Substitutions in a minibinder against a Georgenia Hpt domain

The target is an Hpt domain-containing protein from Georgenia, and the sequence used may be a single domain of it. Its binding site is a helical surface on which hydrophobic side chains lie among charged and polar ones. All structures and binding outcomes here are computed, with no affinity measurements behind them.

Target sequence: MVDRSSVTQLLGEVGATATAGMIDRFLDMLPARVARLRRAVAAGELPELRDATLSLGCSATMLGAHPLAAACERCRTTDRASAQTALAEVERVAPLTSQELLSALPGLSSGR

Starting binder, 66 residues: MIEFSKEEFEELVKEAKKLIEAAKKGGVDSKTLKKVKRPLLFLLAWYAELNESEEVYKIIYKLMNI

This is the structural model for those sequences.
Amino acid sequence: MVDRSSVTQLLGEVGATATAGMIDRFLDMLPARVARLRRAVAAGELPELRDATLSLGCSATMLGAHPLAAACERCRTTDRASAQTALAEVERVAPLTSQELLSALPGLSSGR
Amino acid sequence: MIEFSKEEFEELVKEAKKLIEAAKKGGVDSKTLKKVKRPLLFLLAWYAELNESEEVYKIIYKLMNI
Repeated sequence: MVDRSSVTQLLGEVGATATAGMIDRFLDMLPARVARLRRAVAAGELPELRDATLSLGCSATMLGAHPLAAACERCRTTDRASAQTALAEVERVAPLTSQELLSALPGLSSGR
Repeated sequence: MIEFSKEEFEELVKEAKKLIEAAKKGGVDSKTLKKVKRPLLFLLAWYAELNESEEVYKIIYKLMNI
């Protein structure tokens, strides 16, 4: 779910404290971002769904969470008929992505 | 903690727009684009997270796709 080379590259670019902070922030925002997608699908509001995927998709890409980023892109490009299926993929992948990012945090030698 | 002044954010947006325009012209190779855009992406994303700004994510998305 998470490409470790992306996290390693981030560690080298911004250091352990900033990398851990970005992961922590991503995990903190994740439930709200998924909830926003869910509300847009339930309302049938495709423009809102497209806007709601940007933050989650972009953040996932930067952290190397490529399956989640791809699921977000499917949500962004879906039609109404396929929207529930696209959302279900985000909902399936997000907790797996969260688990892998949480597992990566101890390895960052957090500088608290 | 990363903190941004309004002036620093405006400069980041200006640099991102400049890079996006340079990429449209085709005067920068893709390897150079990837190296240059990456620090801008991280700083812009950090600002957007702190300020919950959807408009910044539209710029980030464009920058990711050059």

The binder's second helix faces target L10, E13, M22, R25 and M62, and its third lies along target L54, S55 and C58. Each mutant is made from, and compared with, the incumbent, the best design so far, which stays in place unless a mutant improves on it.

Predicted affinity following K58F+Y61W turns out lower, and the complex has no reliable pose. Binder K58 only grazes target D51 and L54, whereas Y61 lies against target L54, C58 and R76 and hydrogen bonds to E73 and R76. Losing the tyrosine hydroxyl is a plausible cost, though the two substitutions are not separated.

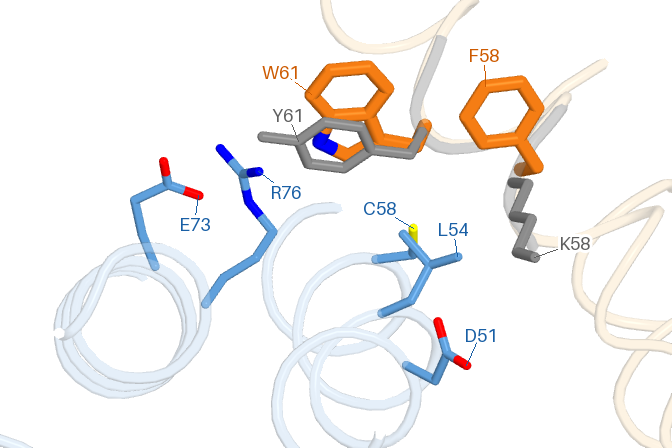
K58F+Y61W near target D51, L54, C58, E73 and R76, with old side chains gray, new ones orange and target residues blue. Dashes in these pictures mark polar contacts in a single prediction; a bond that most other predictions lack is treated as absent in the text.

The computed verdict on Y57D+M64Q is worsened binding, again without a dependable pose. Binder Y57 covers target L54, S55 and C58 and hydrogen bonds to R33, while M64 rests on target C58, T61 and M62. Both replacements are more polar, and a short, charged aspartate seems poorly suited to covering that surface.

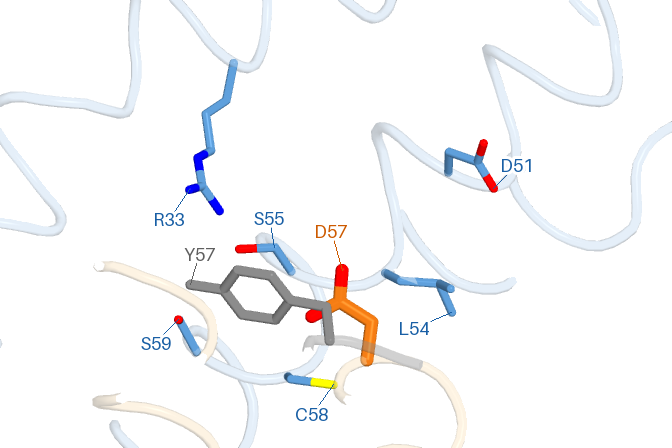
Y57D with target R33, L54, S55 and C58.

Applied to this binder, F42I is predicted to be beneficial, and the mutant becomes the incumbent. The phenylalanine touches target L10, M22 and M62; the isoleucine touches E13 instead. Binder R38 also loses target Q9, and W46 loses target G21. These contacts do not explain the gain, although a smaller side chain may let the helix seat more comfortably.

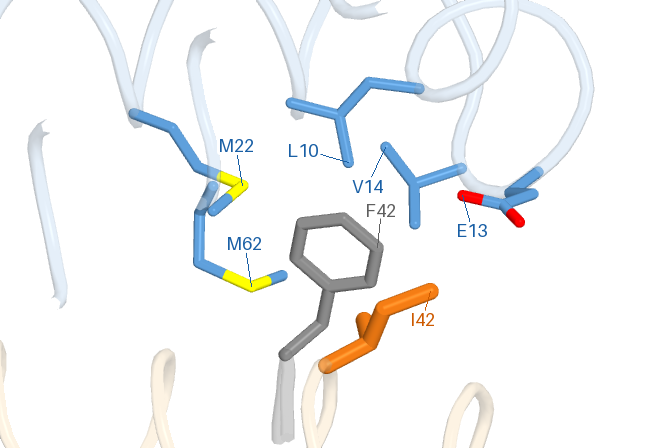
F42I with target L10, E13, M22 and M62.

Under R38L, modeled binding is worse and the pose becomes uncertain. Binder R38 lies against target E13 and forms a salt bridge with it. Leucine cannot pair with a carboxylate, so this single substitution suggests that the charge pair helps hold the helix in place.

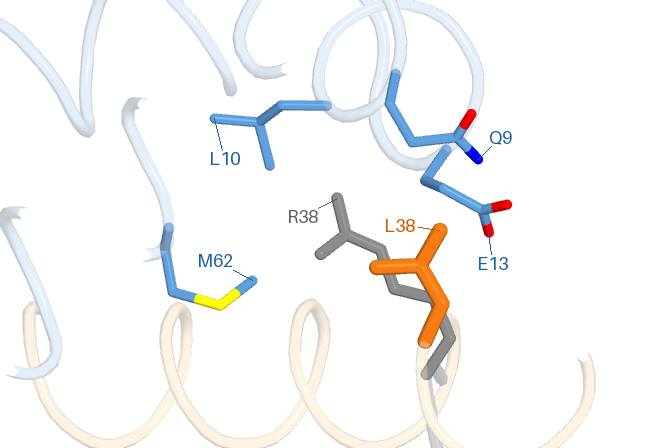
R38L with target Q9, L10 and E13.

The next model carries E49K+M64R, which appears to impair binding greatly and yields no trustworthy pose. Binder E49 forms salt bridges with target R25 and R33, a backbone hydrogen bond with R25 and a hydrogen bond with S59. Lysine would bring like charge to those arginines, while M64R puts a charge by target C58, T61 and M62. Either could contribute.

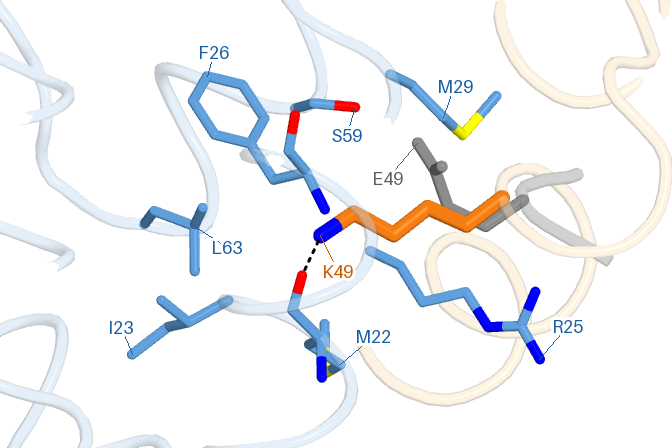
E49K with target M22, R25, M29 and S59.

According to the prediction, the I42K+E54R mutant binds far worse than the incumbent, with no settled pose. Binder I42 touches target E13, and binder E54 pairs with target R36 despite the like charge of nearby D51. Arginine would turn the R36 attraction into repulsion, and lysine would sit near hydrophobic target residues, but their shares are unknown.

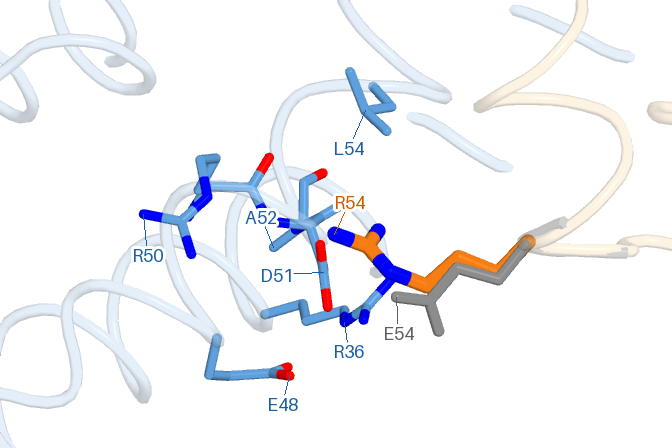
E54R, laid onto the earlier design's pose, with target R36, D51 and L54.

With R38K+E52Q, predicted affinity falls. Binder K38 hydrogen bonds to target Q9 and gives up the E13 salt bridge. Binder Q52, in a loop, still touches target M29 but no longer pairs with R25, and binder E49 loses its R25 bridge too. New packing of binder L41 on target M62 and I42 on target L10 apparently fails to compensate.

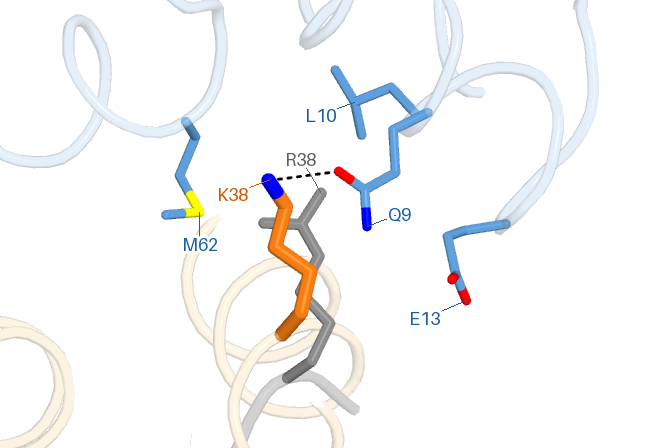
R38K with target Q9, L10 and E13.

For W46F, the computed verdict is improved binding, and the substitution is carried forward. The binder's tryptophan rests on target M22, while phenylalanine reaches both A18 and M22, and neighboring binder A45 regains contact with target M62. The smaller ring probably fits this nonpolar patch more closely.

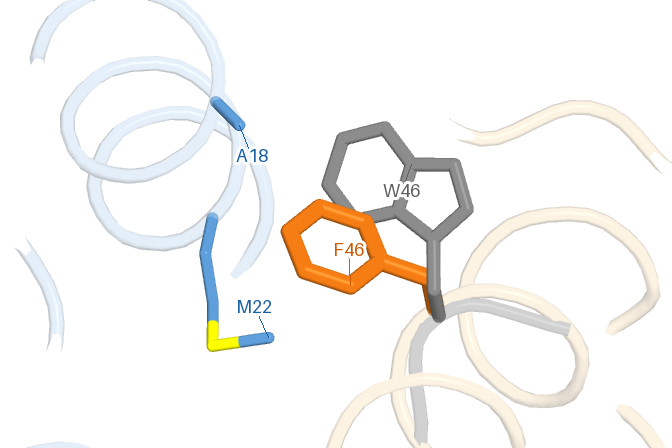
W46F with target A18 and M22.

R38Q+E52M is predicted to be highly detrimental, leaving the binder's position unresolved. Binder R38 pairs with target E13, and binder E52 with target R25. Neither neutral replacement can form a salt bridge, so the result is consistent with a need for charge pairing at one or both positions.

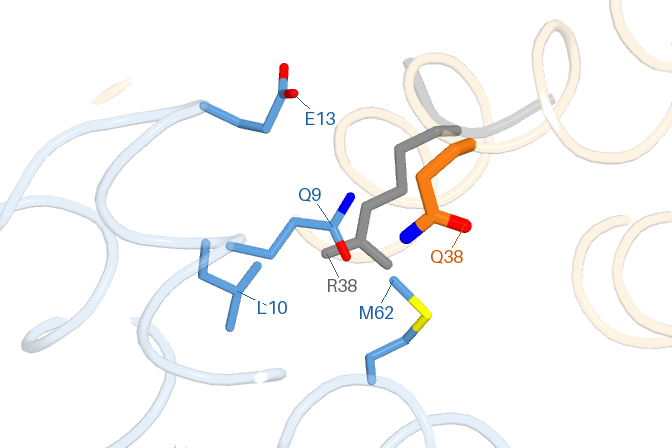
R38Q with target Q9, L10 and E13.

Under F46R+M64I, modeled binding is about the same, and the incumbent stays. Binder R46 only brushes target A18, where phenylalanine contacts A18 and M22. Binder I64 keeps target C58 and T61 but loses M62, which binder L41 now touches. The largely reduced packing does not explain the steady outcome.

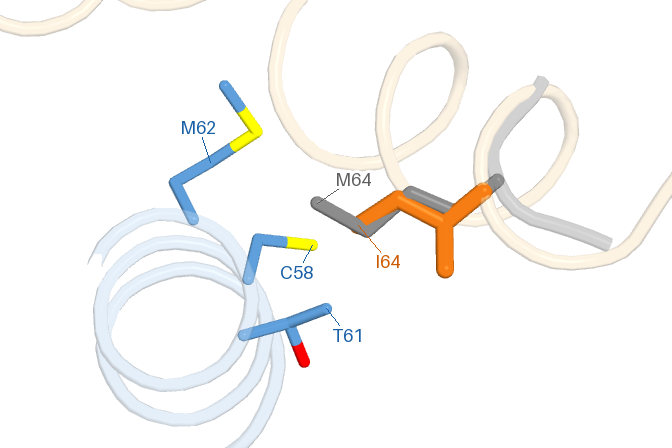
M64I with target C58, T61 and M62.

When R38K+K58E is modeled, it appears to impair binding severely. Binder K38 again turns to target Q9 and abandons E13, and binder E58 scarcely reaches target L54, against which the lysine packs. Binder L41 and I42 gain target M62 as A45 loses it. The missing salt bridge is a likely cost, and an added acid near target D51 may be another.

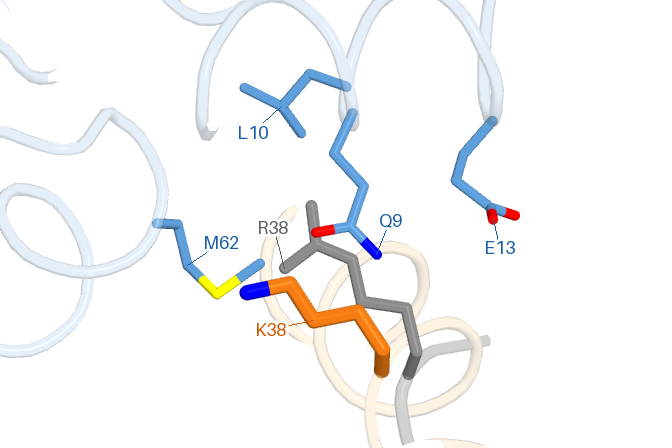
R38K with target Q9, E13 and M62.

The G27K+I42F mutant is predicted to bind far worse than the incumbent and has no reliable pose. Binder G27 lies in a loop with no steady target contact, and I42 here touches target L10 and E13. Restoring phenylalanine reverses an earlier gain, but the starting design holds a pose with it, so losing a flexible loop glycine may also matter.

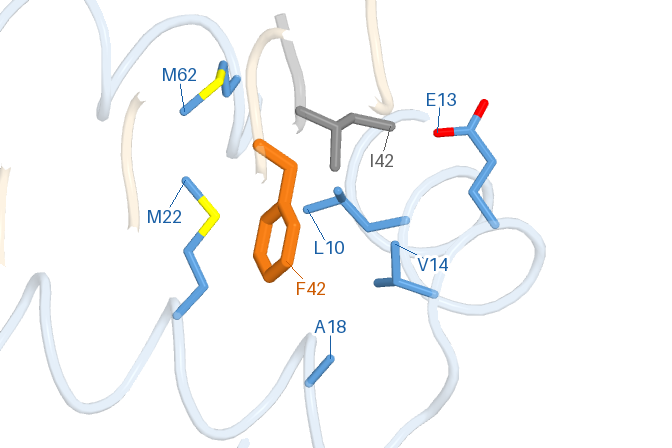
I42F with target L10, E13, M22 and M62.

Computed affinity following I42Y turns out much lower. The binder's tyrosine keeps target L10 and E13, adds Q9 and M62, and hydrogen bonds to Q9, while binder I2 gains target V14. The richer contacts do not account for the decline; as with phenylalanine, the ring may be too bulky for the helix to sit well.

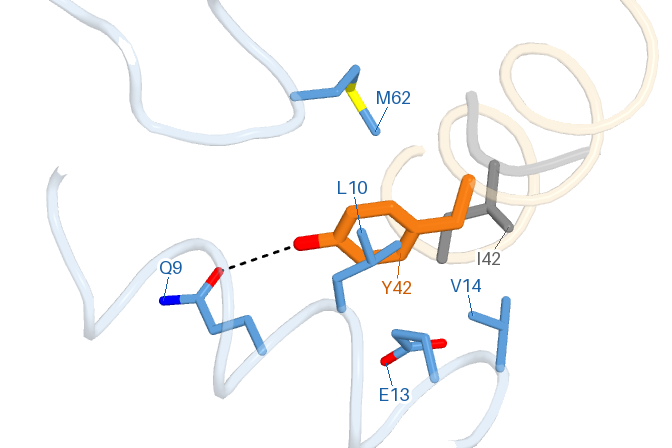
I42Y with target Q9, L10, E13 and M62.

The predicted verdict on A45L+Y57F is improved binding, and both substitutions enter the incumbent. Binder A45 reaches only target M62, whereas leucine spans M22, S59 and M62. Binder F57 keeps target L54, S55 and C58 but lacks the hydrogen bond to R33. Binder I42 gains target M62 as M64 loses it, and R38 regains target Q9. Better filling between the target methionines is plausible, though neither substitution is tested alone.

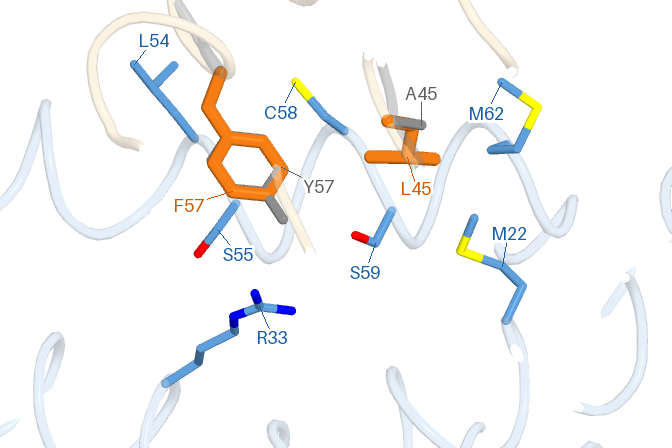
A45L+Y57F with target M22, R33, L54, C58 and M62.

Applied to this incumbent, I42N is predicted to be strongly detrimental. The binder's isoleucine contacts target L10, E13 and M62. Asparagine hydrogen bonds to E13 and touches V14 but leaves L10 and M62, although binder L41 and M64 pick up the latter. Small size is thus not enough, and the position seems to need a nonpolar side chain as well.

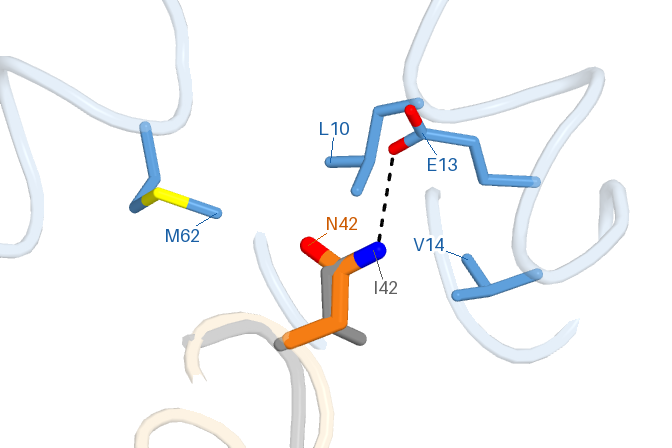
I42N with target L10, E13, V14 and M62.

Under L12V+M64Q, modeled binding is better, and this mutant becomes the incumbent. Binder position 12, in the first helix, has no steady target contact before or after. Binder Q64 keeps the methionine's packing on target C58 and T61 and adds a hydrogen bond to the C58 backbone. Binder I2 gains target V14, while Y61 loses target C58. The new bond may help, but an indirect effect of V12 cannot be excluded. The result also points to Y57D as the likelier liability in the earlier Y57D+M64Q mutant.

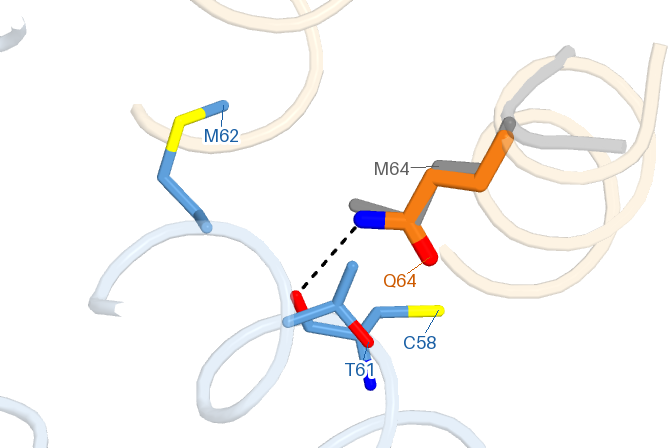
M64Q with target C58, T61 and M62.

The model of I42W+L50Y shows greatly impaired binding. Binder W42 keeps target L10 and M62 and hydrogen bonds to E13. Binder Y50 packs against target R25, which leucine hardly reaches, and hydrogen bonds to the G21 backbone. However, binder E49 loses its salt bridge to target R25, and I2 loses target V14. Bulk at position 42 or disturbance around target R25 could be responsible.

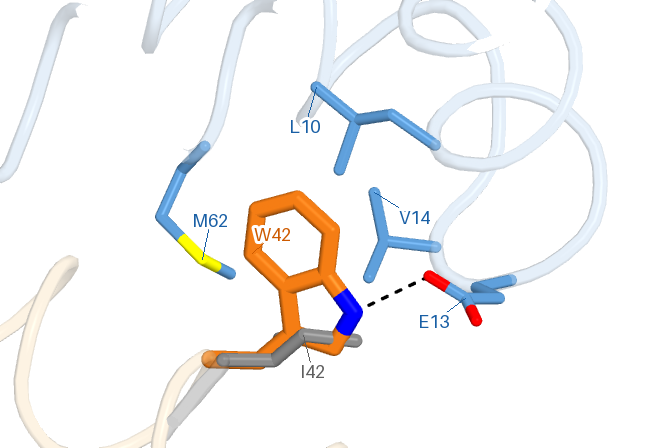
I42W with target L10, E13, V14 and M62.

The best design overall carries L12V+F42I+A45L+W46F+Y57F+M64Q. It is predicted to bind far better than the starting binder, and its interface is modeled with confidence.

Final binder: MIEFSKEEFEEVVKEAKKLIEAAKKGGVDSKTLKKVKRPLLILLLFYAELNESEEVFKIIYKLQNI

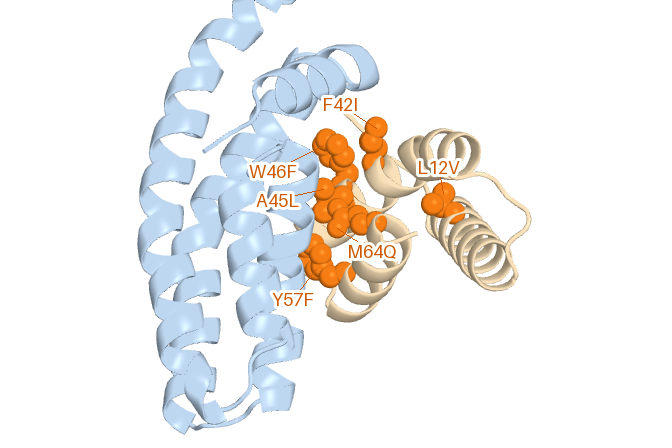
The final complex, with the target pale blue, the binder pale orange and side chains that differ from the start as orange spheres.

The predictions favor a nonpolar center on the binder's second helix, with side chains matched to the available space. Position 42 does best with compact isoleucine against target L10, E13 and M62, and aromatic or polar replacements fare worse wherever tried. Binder L45 lies between target M22 and M62, and phenylalanine is preferred to tryptophan at position 46, beside target A18 and M22. On the third helix, the favored design has a ring at position 57 over target L54, S55 and C58, tyrosine at 61 bonding to target E73 and R76, and glutamine at 64 reaching the target C58 backbone.

Around this center, the predictions favor complementary charge: binder R38 with target E13, binder E49 with target R25 and R33, binder E52 with target R25, and binder E54 with target R36. Every mutant that replaces one of these residues is predicted to bind worse, even with lysine at 38, although only R38 is tested alone. They argue against removing or reversing these charges, placing aspartate at binder position 57, and enlarging position 42 simply to gain contacts.